Our target is a type II toxin-antitoxin system RelE/ParE family toxin from Alphaproteobacteria.

Target sequence: MTRALKFRPAARRNVKRLAVFLGEAPESIADALIRKLENETDRLRRTPFIGRPLRDTPLREWITRYGRSAYVIRYTVSDKAVTIVRLWHGKENRPR

Starting minibinder: MEGLTEEERRRRLRESAERFERLAAVLQRYLELVERLAAGGDEEAALEARVVRAFVALLRRKAREARERGIYVSKRERAAMYARFDRPADYGQ

The two are predicted to dock like this:
């Protein structure tokens, strides 16, 4: 029943870049964002089909909000794993 | 730092230290994520954890140097530091 949670290297780099960007912010909200993303990806591990499927692909997207911003988690689901493929700030790289 | 009053110098050093401390705290959270992935057997995450851990230590050292020794890191130097950390040097090569 319980799938493993995996991150593709690009998804890890996305989180790292976000952390560096937010660590330059005047206020200390970046810690909470990393925790939020950890919680959301664990939620996807447990309930993987809540994200919307992307047409003609094996990918799904889950949109979550933090403050005034939207963050998109793009992932795949197999019987054994939920694999996070990409993560980004919705205003920067929003899918069409 | 030339041309600054002593008060302005101290303020800029404090702000610089705080900036490094803030980033170190954020990256500490990211490190915790990567360490969990490494514990689950992700070998690339294990390599990443070593790099991130070293960088967090560097940031904390730079903060201490600013506070205790008055060593200021310019915006340009800081950006160069971050750029080297952001690029994987020899992944797969």
């Amino acid at each position: 029943m319980t799938r493993a949670l995996k991150f593709r290297p690009a998804a890890r780099r996305n989180v790292k870049r976000l952390a560096v960007f937010l660590g330059e912010a005047p206020e200390s909200i970046a810690d909470a964002l990393i925790r939020k993303l950890e919680n959301e990806t664990d939620r996807l591990r447990r309930t993987p089909f809540i994200g919307r499927p992307l047409r003609d692909t094996p990918l799904r997207e889950w949109i979550t909000r933090y403050g005034r911003s939207a963050y998109v988690i793009r992932y795949t689901v197999s019987d054994k794993a939920v694999t996070i493929v990409r993560l980004w700030h919705g205003k920067e790289n929003r899918p069409r | 730092m030339e041309g600054l009053t002593e008060e302005e110098r101290r303020r800029r050093l404090r702000e610089s230290a705080e900036r490094f401390e803030r980033l170190a705290a954020v990256l500490q959270r990211y490190l915790e994520l990567v360490e969990r992935l490494a514990a689950g057997g992700d070998e690339e995450a294990a390599l990443e954890a070593r790099v991130v851990r070293a960088f967090v230590a560097l940031l904390r050292r730079k903060a201490r140097e600013a506070r205790e020794r008055g060593i200021y890191v310019s915006k340009r130097e800081r950006a160069a530091m971050y750029a080297r950390f952001d690029r994987p040097a020899d992944y797969g090569q």

Every structure and outcome here was computed, and none was measured.

The first trial, Y30W, was expected to improve binding greatly. On the binder's first helix, Tyr30 had rested against target Arg12, Val15 and Lys16 and hydrogen-bonded to the Arg12 backbone. Tryptophan gave up that bond and Lys16 but reached target Phe7 and Ile34. Its larger ring presumably covered this nonpolar patch well enough to outweigh those losses. This design became the baseline, the best so far, for the next substitution.

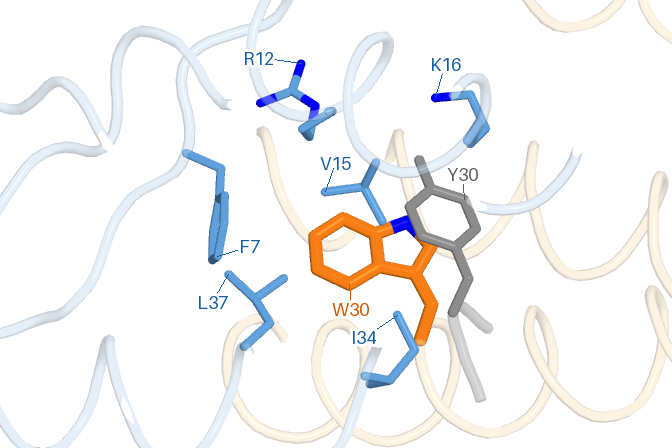
Y30W near target Phe7, Val15 and Ile34, with the old side chain gray, the new one orange and target residues blue. Only one of the repeated predictions is pictured each time, with dashes for its possible hydrogen bonds; the text counts only contacts that most of the models share.

R36H probably impaired binding severely, according to the prediction. Binder Arg36, on the same helix, had formed a salt bridge with target Glu38. With histidine, the complex could not be placed reliably, so we can only infer that a shorter, mostly neutral side chain failed to replace that pairing.

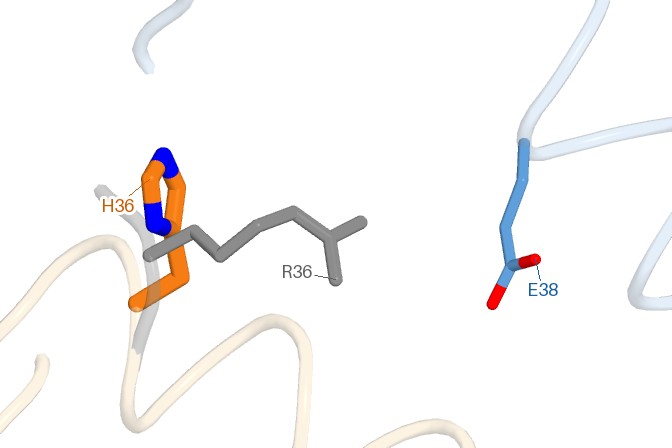
R36H beside target Glu38.

The predicted effect of R22F was weaker binding. Arg22, earlier on the binder's first helix, had paired with target Glu27. Phenylalanine instead lay against target Gly23, Ser28, Ala30 and Asp31, apparently a poor exchange for a charged interaction at this fairly polar site.

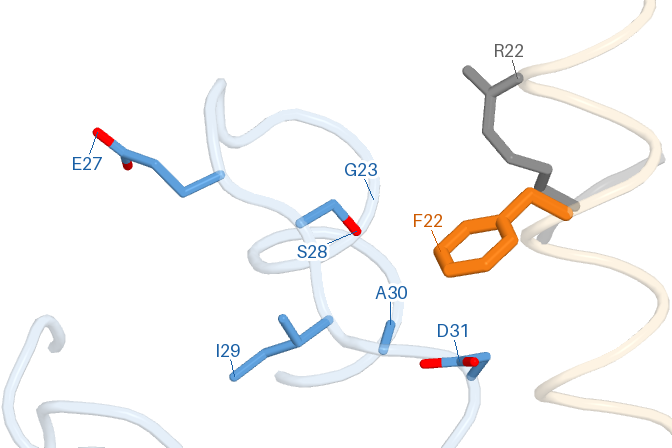
R22F among target Gly23, Glu27, Ser28 and Asp31.

For V26F/E44D/F85Y, predicted affinity fell far below the baseline. Binder Val26 had touched target Ala30, Glu44 on the second helix had paired with target Arg12, and Phe85 on the third had grazed target Lys16. No dependable structure emerged. Crowding at position 26 or aspartate's shorter reach could have contributed, but neither was tested alone.

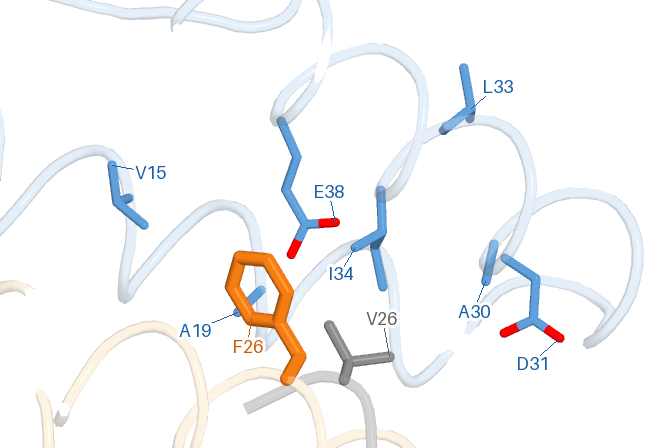
V26F near target Ala19, Ala30 and Ile34.

Here's what D86N did in the model: it kept affinity about the same. On the binder's third helix, Asp86 had only brushed target Arg13, so there was perhaps little to lose. Asparagine settled against target Lys16, as did binder Glu48, without evident benefit. The baseline stayed.

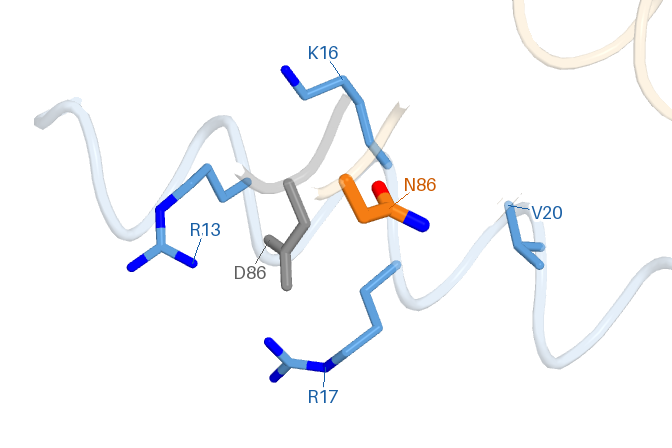
D86N with target Arg13, Lys16 and Arg17.

Bearing L27Y/R29M/D86Y, the binder was predicted to bind far less strongly. Its Leu27 had skimmed target Lys16 and Ala19, its Asp86 had skimmed Arg13, and its Arg29 had leaned on target Ile34 near the like-charged Arg35. Any relief of that repulsion was apparently outweighed, but without a trustworthy arrangement of the chains, the cause remained open.

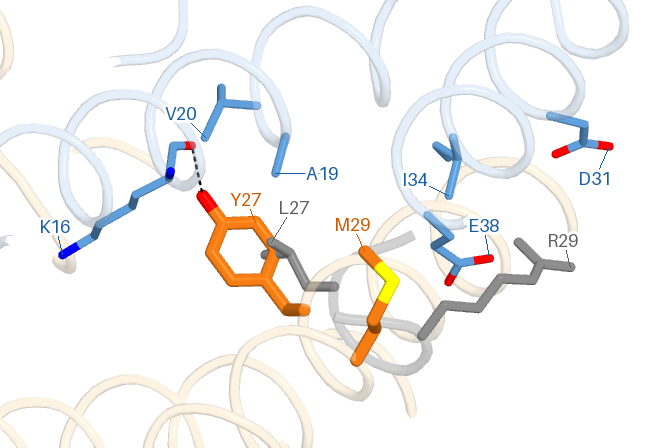
R29M and L27Y near target Lys16, Ala19 and Ile34.

L23V was expected to improve binding greatly. Leu23, on the binder's first helix, had touched target Ala19 and Val20, whereas valine touched Val20 and Gly23. Next door, binder Arg22 gained hydrogen bonds to the backbone of target Gly23 and Glu24. The smaller side chain may have let the binder settle closer to the end of this target helix. L23V joined Y30W in the baseline.

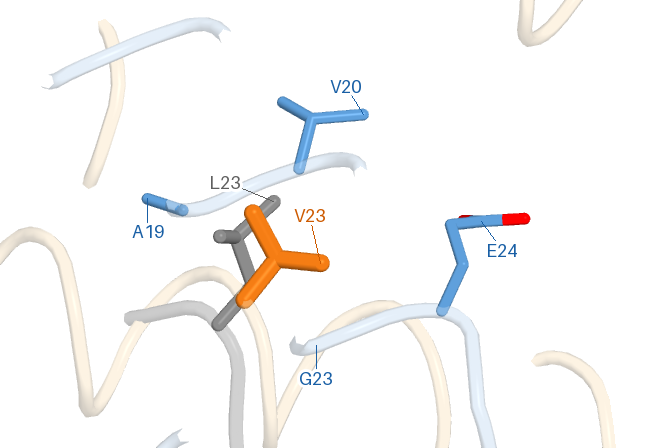
L23V beside target Ala19, Val20, Gly23 and Glu24.

L33R was predicted to impair binding severely. On the first helix, binder Leu33 had sat against target Ile34 and Glu38. Arginine might seem a natural partner for that glutamate, yet it yielded no convincing complex. Perhaps the largely nonpolar surroundings made a charge too costly.

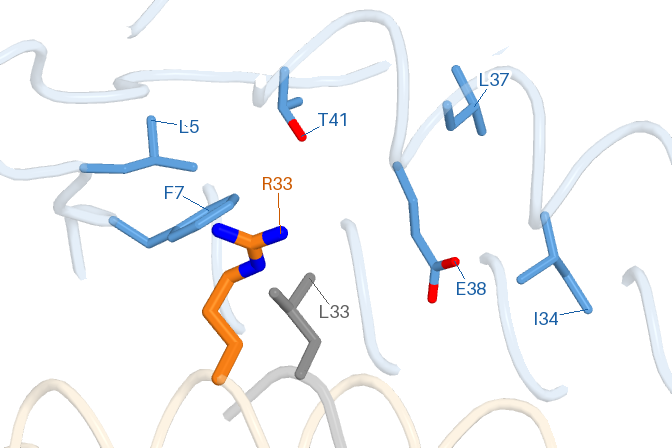
L33R near target Phe7, Ile34 and Glu38.

The expected effect of R22Q was that binding got weaker. Binder Arg22 had been hydrogen-bonding to the backbone of target Gly23, Glu24 and Ala25 and touching Pro26. Glutamine met Gly23 and Ser28 without those bonds, suggesting that polarity alone could not replace arginine's reach and multiple donors.

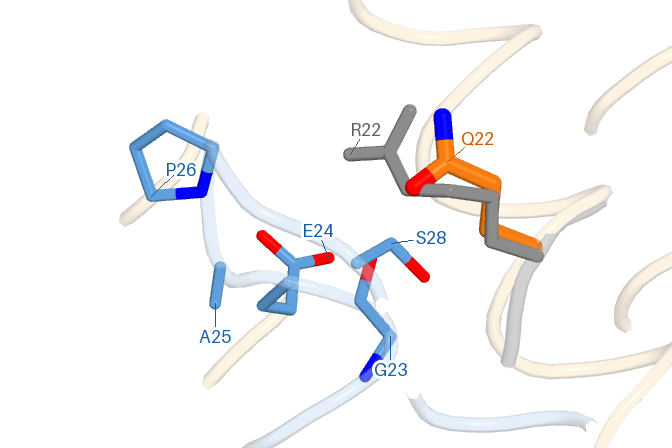
R22Q with target Gly23, Glu24, Ala25 and Ser28.

With R22H/L27F/L37I, computed affinity was greatly diminished versus the baseline. Binder His22 kept only its contact with target Gly23 and lost the backbone bonds. Meanwhile, binder Phe27 added target Val20 to Lys16 and Ala19, and binder Ile37 added target Leu5 to Phe7. Losing Arg22 plausibly outweighed the extra packing, although this trial could not apportion blame.

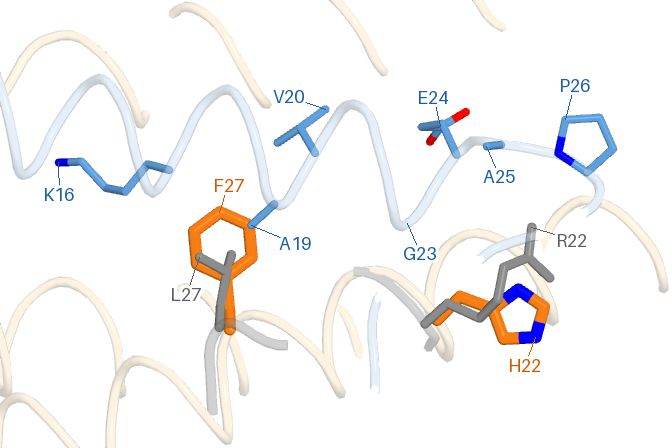
R22H and L27F near target Ala19, Val20 and Gly23.

Here's what L33W/L47V/D86E did: it raised predicted affinity. Binder Trp33 kept leucine's contacts with target Ile34 and Glu38 and extended to Phe7, Leu37 and Thr41. Binder Glu86 turned a simple contact with target Arg17 into a salt bridge, and binder Arg29 gained one with target Asp31. Position 47, on the binder's second helix, had no lasting target contact before or after. Both the broader ring and the longer acid could have helped, and all three substitutions entered the baseline.

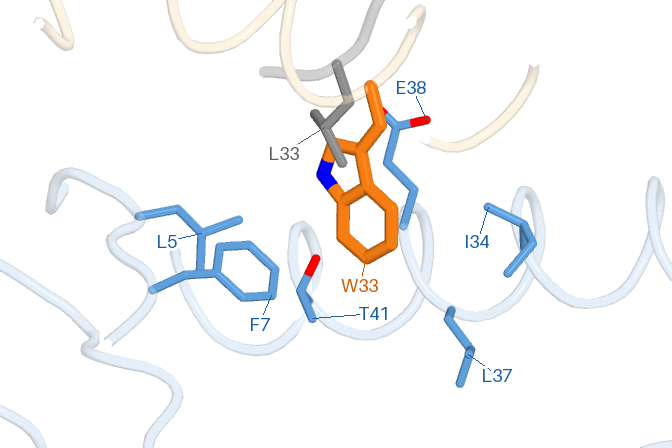
L33W among target Phe7, Ile34, Leu37, Glu38 and Thr41.

Bearing R22K/A25P/Y82M, the binder bound far less strongly in the model. Its Lys22 kept the charge but lost the backbone bonds, merely grazing target Gly23. Its Pro25, like alanine, hardly met target Asp31, and may have strained the helix. On the third helix, binder Met82 retained target Val20 but lost tyrosine's packing and hydrogen bond with Glu24. Any of these could have hurt.

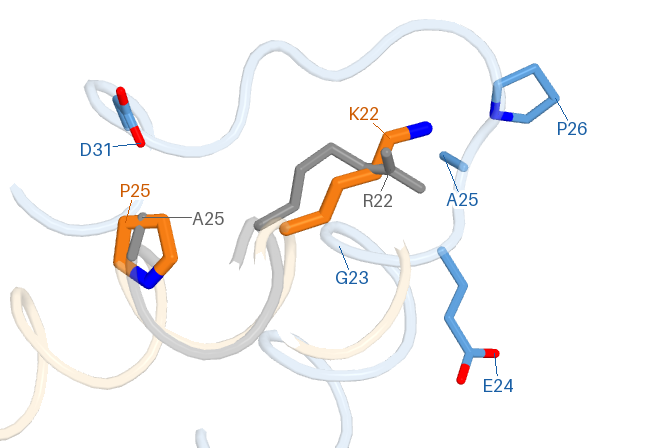
R22K and A25P near target Gly23, Glu24 and Asp31.

V26L/R29N/E86Q was expected to leave binding about as it was. Binder Leu26 traded target Ile34 for Leu22. Binder Asn29 and Gln86 still touched target Ile34 and Arg17, respectively, but the salt bridges to Asp31 and Arg17 were gone. Either those bridges mattered little or the new packing compensated. The substitutions were not kept.

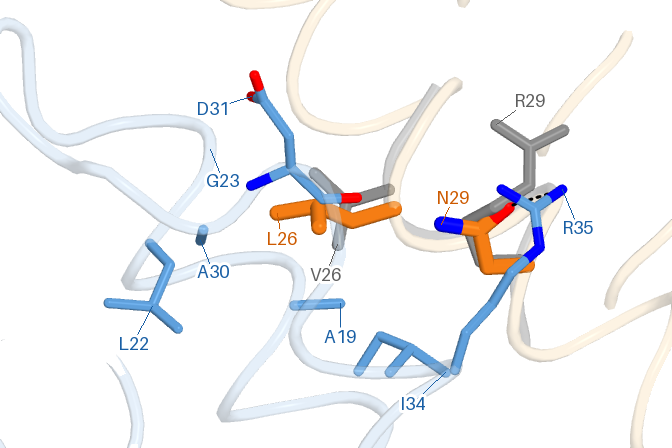
V26L and R29N with target Leu22, Ala30, Asp31 and Ile34.

As modelled, Y82R probably impaired binding badly. Binder Tyr82 had lain against target Val20 and Glu24, hydrogen-bonding to the latter. Arginine kept Val20 and formed a salt bridge with Glu24, but neither it nor binder Arg78 now packed against that glutamate. The ring's fit seemingly mattered more than another positive charge.

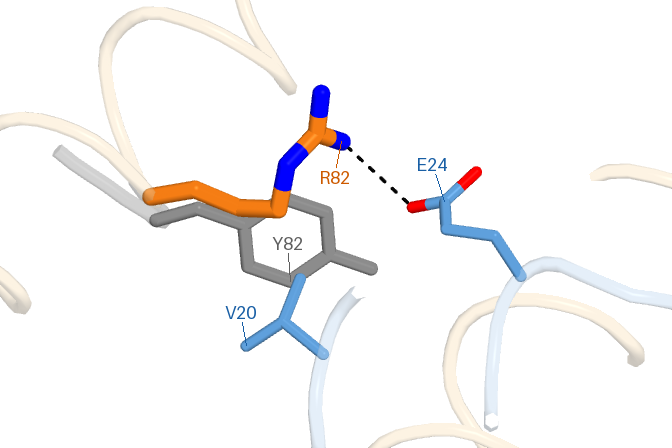
Y82R beside target Val20 and Glu24.

The computed effect of W30M was weaker binding. Binder Met30 touched target Val15 and Lys16 but gave up tryptophan's contacts with Phe7 and Arg12, and the latter exchanged binder Glu48 for binder Asp42 as a charged partner. Tyrosine had also missed Phe7, which suggests that reaching it was part of tryptophan's advantage.

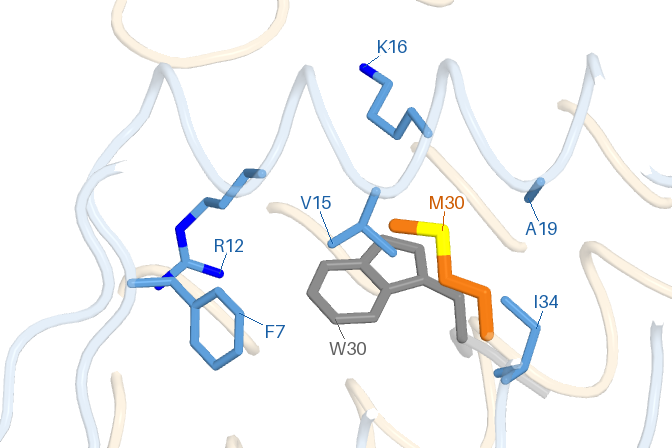
W30M among target Phe7, Arg12, Val15 and Lys16.

For L37Y, predicted affinity was diminished versus the baseline. Leu37, late in the binder's first helix, had covered Leu5 and Phe7 on a target strand. Tyrosine kept Leu5 and hydrogen-bonded to target Asp42 but left Phe7. The polar bond apparently did not repay the lost nonpolar contact.

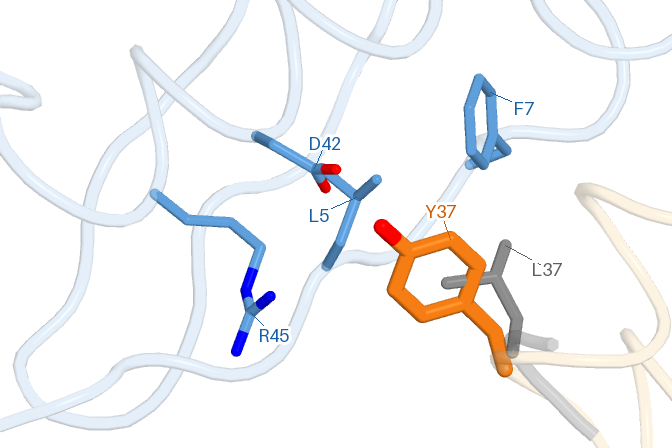
L37Y near target Leu5, Phe7 and Asp42.

Here's what L27A/E48L/Y82D did: it lowered computed affinity sharply. The substitutions replaced the binder's leucine against target Ala19, its glutamate bridging target Arg12 and Lys16, and its tyrosine against target Val20 and Glu24. No reliable binding mode remained. Lost packing, lost charge pairing and an acid placed near Glu24 were all possible causes.

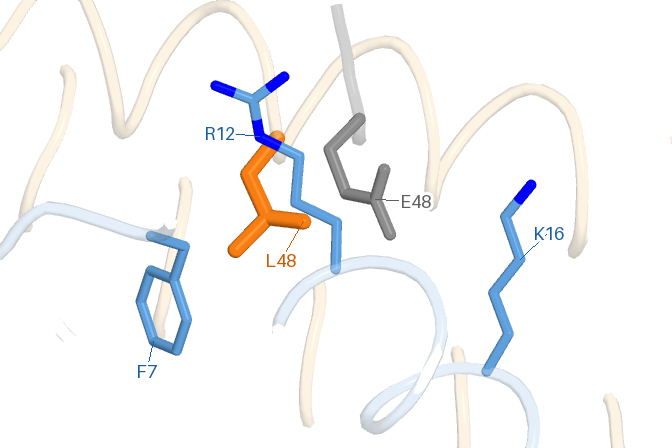
E48L with target Phe7, Arg12 and Lys16.

The best design overall carried L23V/Y30W/L33W/L47V/D86E. Its interface was modelled with confidence, and it was predicted to bind far better than the start.

Final sequence: MEGLTEEERRRRLRESAERFERVAAVLQRWLEWVERLAAGGDEEAAVEARVVRAFVALLRRKAREARERGIYVSKRERAAMYARFERPADYGQ

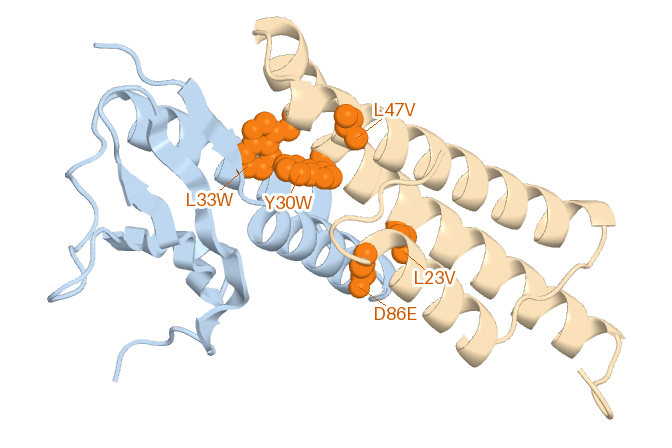
The final complex, with the target pale blue, the binder pale orange and side chains that differ from the start as orange spheres.

So what does this target want? On the binder's first helix, the predictions favored tryptophans at 30 and 33 and leucine at 37, covering the nonpolar surface around target Phe7. They also favored a compact valine at 23, beside an arginine at 22 that bonded to the target backbone from Gly23 to Ala25, and an arginine at 36 facing target Glu38. On the third helix, they preferred tyrosine at 82 against target Val20 and Glu24. Binder glutamates at 44 and 48 complemented the basic patch at target Arg12 and Lys16, although neither was tested alone, while the charges at binder positions 29 and 86 looked more negotiable.

The predictions argued against arginine at binder position 33, against replacing Arg22 or Arg36, and against trading established packing at 37 or 82 for a new hydrogen bond or salt bridge.